Designing a nanobody against a DUF6194 family protein

How can a binder cover an exposed tryptophan and the small residues around it while also satisfying nearby charges of both signs? That is the chemical problem posed by this site of helices and loops on a DUF6194 family protein from Actinomycetes. Every structure and outcome here comes from computer prediction, and none is measured.

The target, possibly one domain of the full protein: MTIVTKNYPGDESSRLERPDMFRVNIPAGKEAFIGWTGHAPGGPAGEDDPSVTDAVIAHPVYGSVGWLAVVNPGKRTGEATRELLRTACQRARARHERRHGA

The starting nanobody: QVQLQESGGGLVQAGGSLRVSCAASGRTDEIQSVAWFRQAPGKEREFLAAMVGDLYTKYGDSVRGRFTISRDYAKNSVDLQLDGLRPEDTAVYYCAAGKKAIYLDDEKYYSYWGQGTQVTVSS

Modelled complex:
Amino acid sequence: MTIVTKNYPGDESSRLERPDMFRVNIPAGKEAFIGWTGHAPGGPAGEDDPSVTDAVIAHPVYGSVGWLAVVNPGKRTGEATRELLRTACQRARARHERRHGA
Amino acid sequence: QVQLQESGGGLVQAGGSLRVSCAASGRTDEIQSVAWFRQAPGKEREFLAAMVGDLYTKYGDSVRGRFTISRDYAKNSVDLQLDGLRPEDTAVYYCAAGKKAIYLDDEKYYSYWGQGTQVTVSS
Repeated sequence: MTIVTKNYPGDESSRLERPDMFRVNIPAGKEAFIGWTGHAPGGPAGEDDPSVTDAVIAHPVYGSVGWLAVVNPGKRTGEATRELLRTACQRARARHERRHGA
Repeated sequence: QVQLQESGGGLVQAGGSLRVSCAASGRTDEIQSVAWFRQAPGKEREFLAAMVGDLYTKYGDSVRGRFTISRDYAKNSVDLQLDGLRPEDTAVYYCAAGKKAIYLDDEKYYSYWGQGTQVTVSS
């Protein structure tokens, strides 16, 4: 996972220039991505506003490879964000163990 | 083109339990979230619980620990188990379904609604 506090070239649609803004970027996996967004990674993109706060959305750039994003998680998405991060961590640990612990 | 049908409402004594079920028909492949709301006479509609597919569940603060949302694969329904019922739980219970899993507690993000099922809790 990554946390960003500013816009980058090619990744400005979350409008992180607003005061106290940050975005949590989550490598959620295909199943979670489809469940939250309603489409496969690389499929037809939704019409979600990438700058809305406290919402689980497709990453505005890396949604094509299955990343989710949440701008300023709060009361609505704080629990969901933590669960998605926990699951992403478990998936990363499992992949590491398959390569090194077989 | 999604139709939602609630069932399982009725009269129950305080402290009792009831299970309400929501069945969907039509273009159900469009559904990303299913939620339960309720509305008592003279009150605003209140969020109770929601599911995002089989991946995530969210509960309203007032019902956390007493109500449980789950999918019943045999009936192909989304159910809400109502435990520890009190007279103030008396309301019409509504199933709602959304095309997006965004702002799960906000009724305006749900496109499809059932007609509701009455739950009455007597003292």

Numbering is sequential along each chain and follows no antibody scheme. CDR1, CDR2 and CDR3 are the binder's recognition loops, and all replacements are in the binder. Each mutant is built from and compared with the current lead, the best design so far, beginning with the starting nanobody.

1. What do V52N, Y56F and D106N do together? In the binder, Val52 lies against target Trp36, Tyr56 covers target Trp36, Glu79 and Ala80 and hydrogen-bonds to the Ala80 backbone, and Asp106 forms a salt bridge with target Arg76. Predicted binding is reduced, and the mutant has no reliable placement. A nonpolar contact, a hydroxyl and a charge change at once, so any could be responsible.

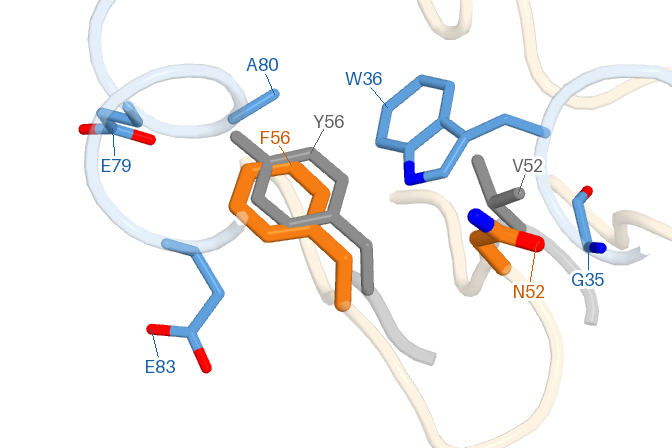
Y56F and V52N near target Trp36, Glu79 and Ala80, with old side chains gray, new ones orange and target residues blue. Throughout, dashed lines are the polar contacts of just the one model drawn; a bond that most other predictions lack is treated as absent in the text.

2. How does the pair L55V and Y103A fare? Binder Leu55 in CDR2 rests on target Glu31, Ala32 and Gly35, while binder Tyr103 in CDR3 touches target Ala55 and Arg76 and hydrogen-bonds to the target's Thr53 backbone. The predicted effect is negative, with no dependable complex. Both side chains shrink and may no longer reach their partners.

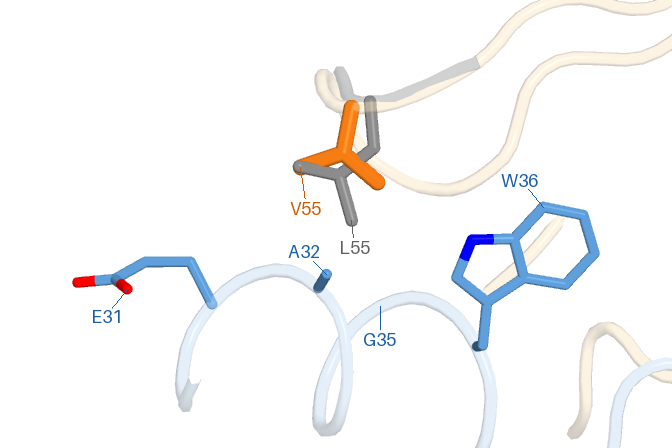
L55V beside target Glu31, Ala32, Gly35 and Trp36.

3. What about Y103F alone? This keeps the ring that meets target Ala55 and Arg76 and removes only the hydroxyl. The result is a predicted loss, and the binder's position becomes uncertain. The hydroxyl probably supplies the bond to the target's Thr53 backbone, which appears useful in this design.

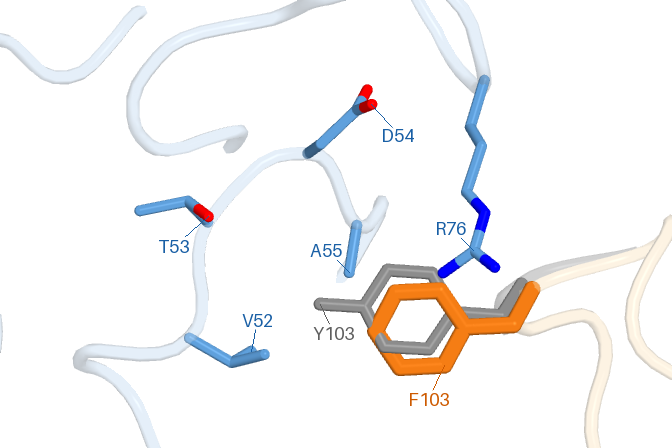
Y103F with target Thr53, Ala55 and Arg76.

4. What follows from L55W, K100D and D105W? Binder Leu55 sits on the helix at target Ala32, and binder Lys100 and Asp105 form salt bridges with target Asp48 and Arg76, respectively. Predicted binding is reduced, and no clear arrangement emerges. Facing target Asp48 with another acid is a plausible cause, as are the missing charge at 105 and the bulk of the tryptophans.

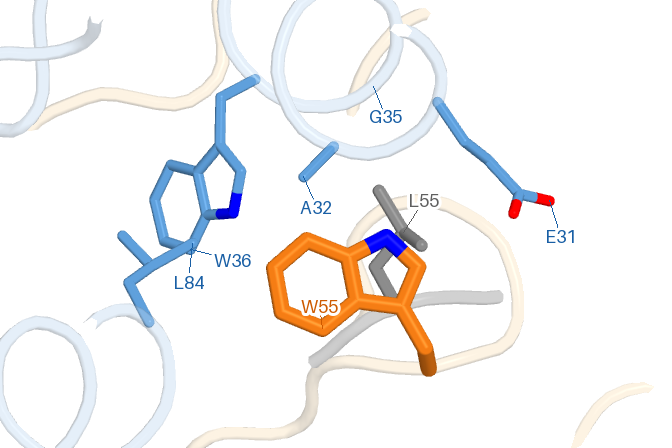
L55W, overlaid on the earlier design's pose, near target Glu31, Ala32 and Trp36.

5. How does V52F affect the contact between binder Val52 and target Trp36? It brings a predicted loss and leaves the docking unresolved. Aromatic rings often pair well, but this spot may have room only for something compact.

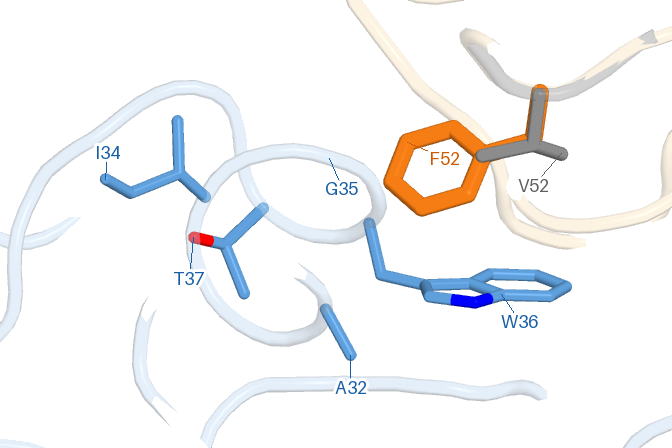
V52F, superposed on the earlier pose, with target Gly35 and Trp36.

6. What happens with Q32I and K100R? Binder Gln32 in CDR1 touches target Gly38, and binder Lys100 pairs with target Asp48. Predicted binding is improved, and this mutant becomes the current lead. Binder Ile32 now meets target Thr37 as well as Gly38, and Arg100 keeps the salt bridge. Either the added nonpolar contact or arginine's broader charged group could account for the gain.

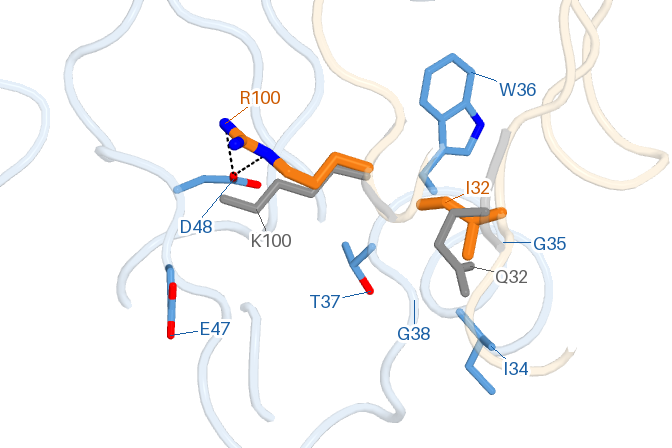
Q32I and K100R with target Thr37, Gly38 and Asp48.

7. What is the effect of A101G, which removes the methyl group from a CDR3 residue lying against target Trp36? There is a large predicted loss, with no trustworthy placement. In this sequence, losing the contact or loosening the loop may be costly.

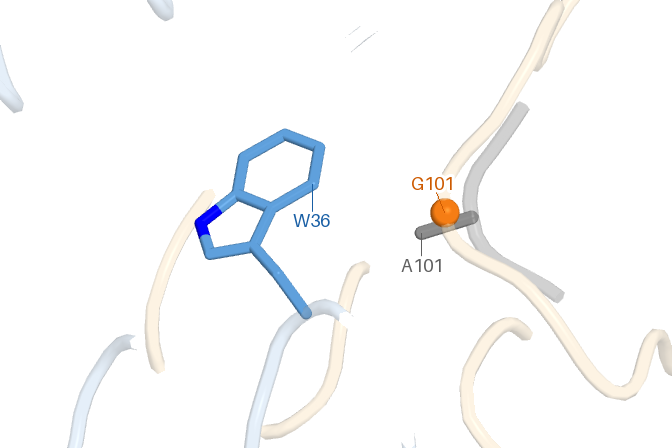
A101G next to target Trp36.

8. And if A101G comes with I32Q and S33T? In the current lead, binder Ile32 touches target Thr37 and Gly38, Ser33 has no steady partner, and Ala101 meets target Trp36. Predicted binding is greatly improved, and all three replacements are carried forward. Binder Gln32 now lies against target Ile34 and Gly35, Thr33 still has no steady partner, and the Gly101 backbone hydrogen-bonds to the backbone of target Gly35 and Trp36. Binder Arg100 adds a bond to the target's Trp36 backbone and a contact with Thr37. Binder Val52 reaches target Gly35 as Leu55 leaves it, and binder Tyr103 gives up its bond to target Thr53. Glycine probably lets the main chains approach, but given the previous mutant, the benefit seems to depend on one or both CDR1 replacements.

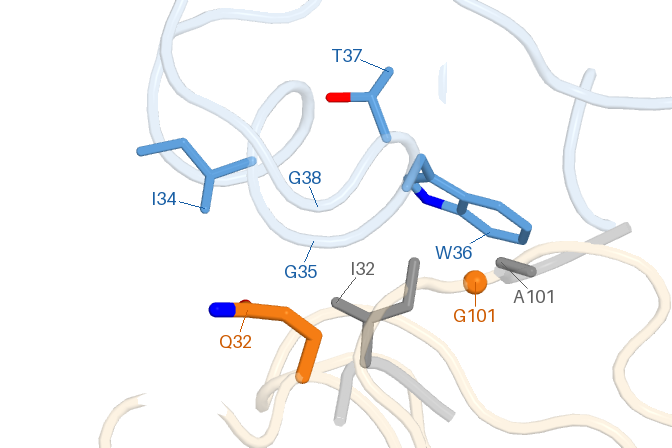
I32Q and A101G along target Ile34, Gly35 and Trp36.

9. How do Y56V, I102E and Y103K play out? Binder Tyr56 now spans target Trp36, Glu79, Ala80 and Glu83 and hydrogen-bonds to Glu79. Binder Ile102 and Tyr103 both touch target Ala55, and Tyr103 also meets Arg76. The predicted effect is strongly negative, and no convincing complex forms. Two rings disappear, and the new charges may be repelled by target Asp48 and Arg76.

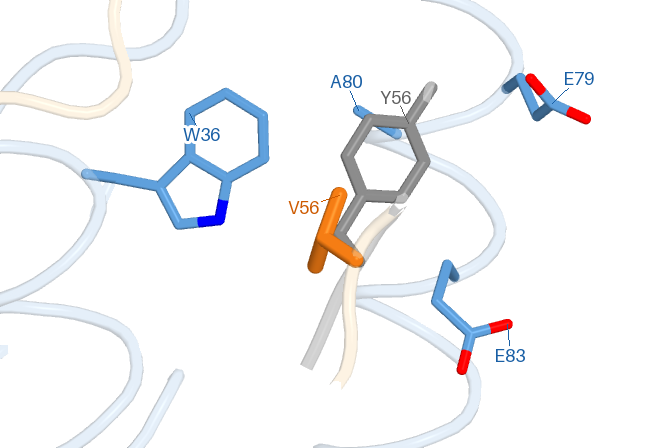
Y56V, placed on the earlier pose, with target Trp36, Glu79, Ala80 and Glu83.

10. What comes of L55Q, Y56W and I102V? Binder Leu55 touches target Glu31 and Ala32, Tyr56 bridges target Trp36 and the Glu79 helix, and Ile102 meets target Ala55. Predicted binding is sharply reduced. Binder Trp56 contacts target Ala32, Trp36, Glu83, Leu84 and Thr87 but lacks the bond to Glu79. Binder Gln55 and Val102 only graze the target, and Tyr103 leaves target Ala55. The bigger ring may displace its neighbors, though its share cannot be separated.

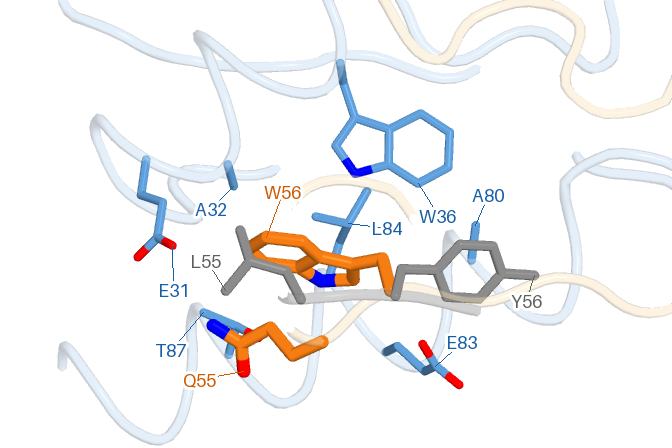
Y56W and L55Q among target Glu31, Ala32, Trp36, Glu83 and Thr87.

11. Where do Y56L, G101D and D105G lead? They alter the binder's ring on target Trp36, the glycine bonded to the target's Gly35 and Trp36 backbone, and an acid paired with target Arg76. A large predicted loss follows, without a credible binding position. Any of these disturbed contacts could explain it.

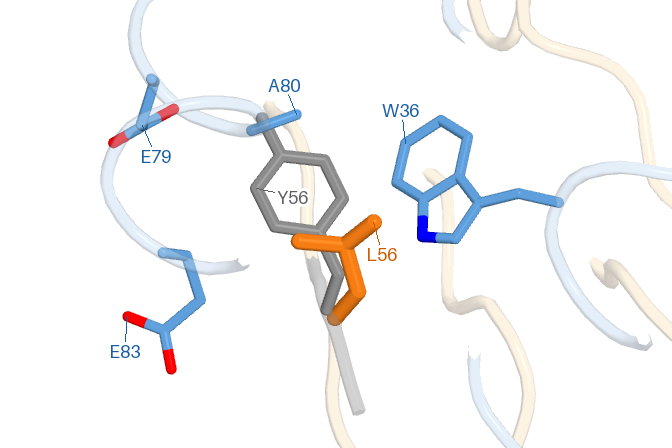
Y56L, overlaid on the earlier pose, near target Trp36, Glu79 and Ala80.

12. What does G101L do by itself, where the binder's main chain bonds to target Gly35 and Trp36? Predicted binding is greatly reduced, and the placement is unreliable. Leucine probably cannot fit where the two backbones come so close.

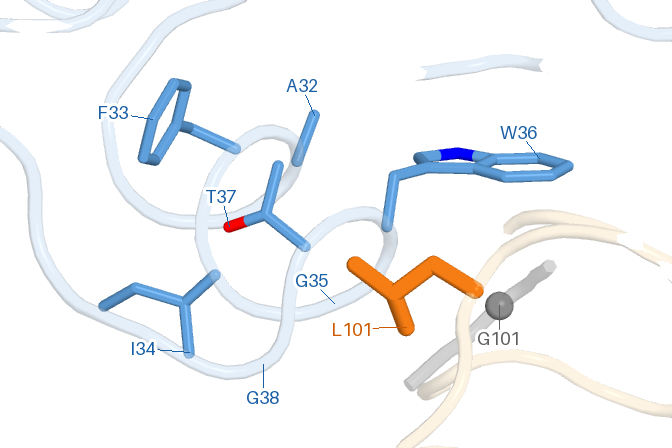
G101L, superposed on the earlier pose, beside target Gly35, Trp36 and Thr37.

13. What about K99S and S111Q in CDR3? Binder Lys99 only brushes target Gly38, and Ser111 has no steady partner. The predicted effect is negative. The new residues are similarly detached, yet binder Arg100 loses its bond to the target's Trp36 backbone and binder Gly101 its bond to Gly35. These positions may matter indirectly, by shaping the loop.

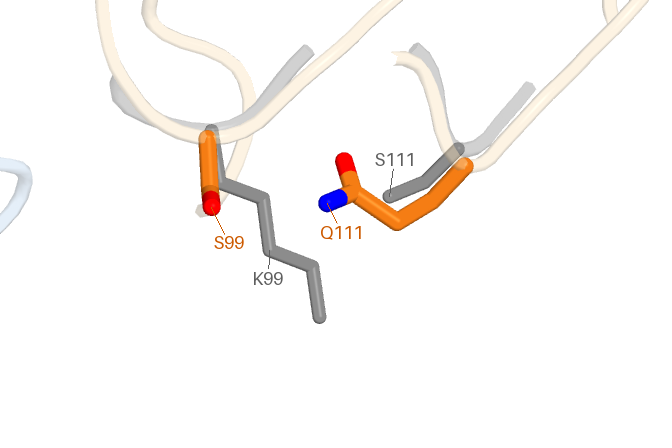
K99S and S111Q, with no target residue near enough to be drawn.

14. How does the binder respond to Q32E, Y56R and I102V? Its Gln32 touches target Ile34 and Gly35, its Tyr56 covers target Trp36 and bonds to Glu79, and its Ile102 meets target Ala55. The predicted loss is large, and no firm arrangement is found. Arginine might in principle pair with target Glu79 or Glu83, but it may substitute poorly for the ring, and the other replacements could contribute.

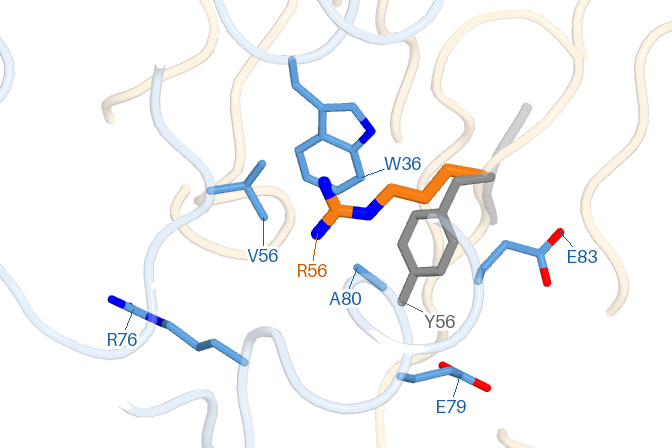
Y56R, placed on the earlier pose, with target Trp36, Glu79 and Glu83.

15. What results from R100K and I102Y? Binder Arg100 engages target Asp48, Thr37 and the Trp36 backbone, while binder Ile102 touches target Ala55. Predicted binding is reduced. Binder Lys100 keeps the salt bridge and the contact with target Thr37 but drops the backbone bond, and binder Tyr102 spreads over target Asp48, Val52, Ala55 and Ile57. The wider contact may not repay the missing bond, or may itself crowd the loop.

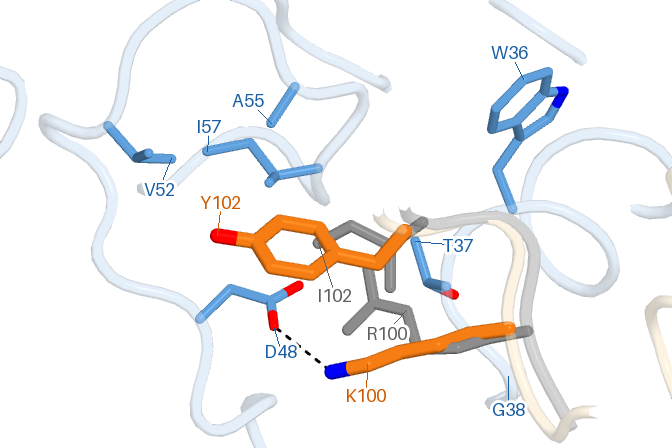
R100K and I102Y with target Trp36, Asp48, Ala55 and Ile57.

16. What is the effect of V52E, where the binder's valine lies against target Gly35 and Trp36? The predicted effect is strongly negative, with no well-defined complex. Burying a charge against a nonpolar surface is probably expensive. Together with V52F, this suggests a need for a small hydrophobic side chain.

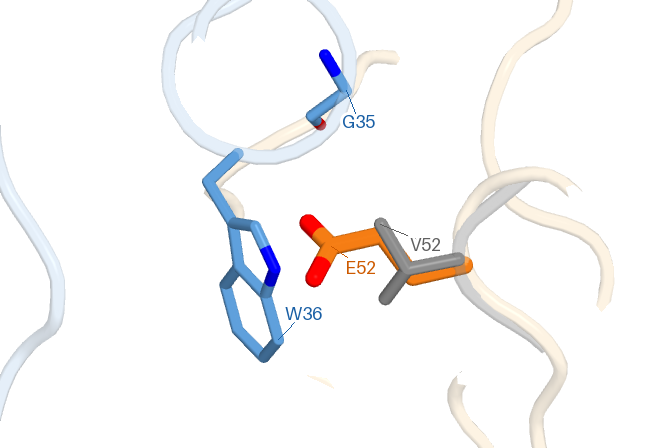
V52E, overlaid on the earlier pose, by target Gly35 and Trp36.

17. How do K99Q and L104Y fare? Binder Lys99 skims target Gly38, and binder Leu104 rests against target Trp36. Predicted binding is greatly reduced, and the docking is uncertain. Tyrosine may be too large beside the tryptophan, although position 99 has also changed in an earlier mutant with a predicted loss.

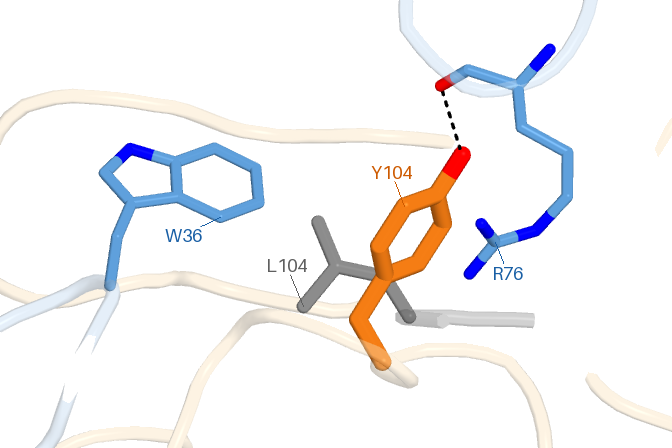
L104Y with target Trp36 and Arg76.

18. What happens with I102R and D105I? Binder Ile102 touches target Ala55, and binder Asp105 pairs with target Arg76. There is a large predicted loss. Binder Arg102 gains a salt bridge to target Asp48 and touches Ile57, but binder Ile105 finds no steady partner. Binder Lys58 and Arg100 also lose their bonds to the backbone of target Arg76 and Trp36, respectively. Another cation at target Asp48 may disturb binder Arg100, or simply fail to offset the lost salt bridge.

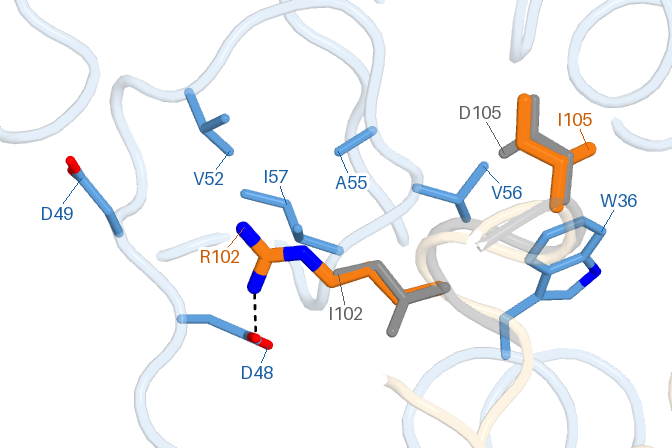
I102R and D105I near target Asp48, Ala55 and Ile57.

19. What does I102L do, moving the branch point of the side chain that touches target Ala55? Predicted binding is improved, and the replacement is kept. Yet binder Leu102 only grazes target Ala55, and binder Tyr103 no longer touches it. Binder Lys58 and Gly101 lose their bonds to the backbone of target Arg76 and Trp36, respectively. These changes do not explain the gain.

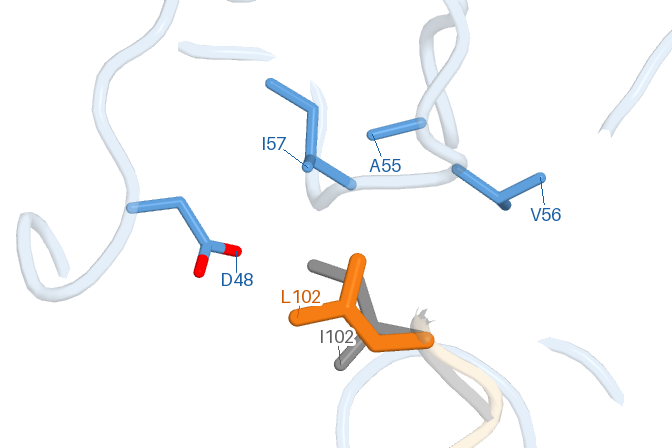
I102L with target Asp48, Ala55, Val56 and Ile57.

This last mutant is the best overall. It differs from the start by S33T, K100R, A101G and I102L, with greatly improved predicted binding and a confidently modelled interface.

The final nanobody: QVQLQESGGGLVQAGGSLRVSCAASGRTDEIQTVAWFRQAPGKEREFLAAMVGDLYTKYGDSVRGRFTISRDYAKNSVDLQLDGLRPEDTAVYYCAAGKRGLYLDDEKYYSYWGQGTQVTVSS

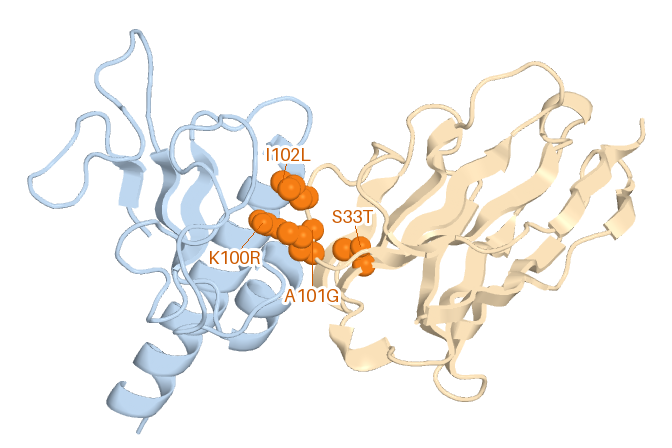
The whole final complex, with the target pale blue, the binder pale orange and side chains that differ from the start as orange spheres.

What does this target want from a binder? The predictions favor surrounding its Trp36 with a compact hydrophobic residue at binder 52, tyrosine at 56 and leucine at 104, with binder Tyr56 also bonding to target Glu79. Binder Gln32 and Leu55 cover the helix from target Glu31 to Gly35. Glycine at binder 101 allows backbone contact with target Gly35, but is favored only in the design that also has Gln32 and Thr33.

Around this center, the predictions favor arginine at binder 100, which in the final model pairs with target Asp48 and bonds to the backbone of target Trp36 and Val56. Target Arg76 is met by the binder's Tyr103 and its acids at 105 and 106, and leucine is preferred to isoleucine at binder 102.

The clearest things to avoid, each predicted from a single replacement, are a ring or an acid at binder 52, bulk at 101 and, at least in the starting design, removal of the Tyr103 hydroxyl. Changing binder Leu55, Tyr56, Lys99, Leu104 or either acid also accompanies predicted losses, but only alongside other replacements, so those preferences are less certain.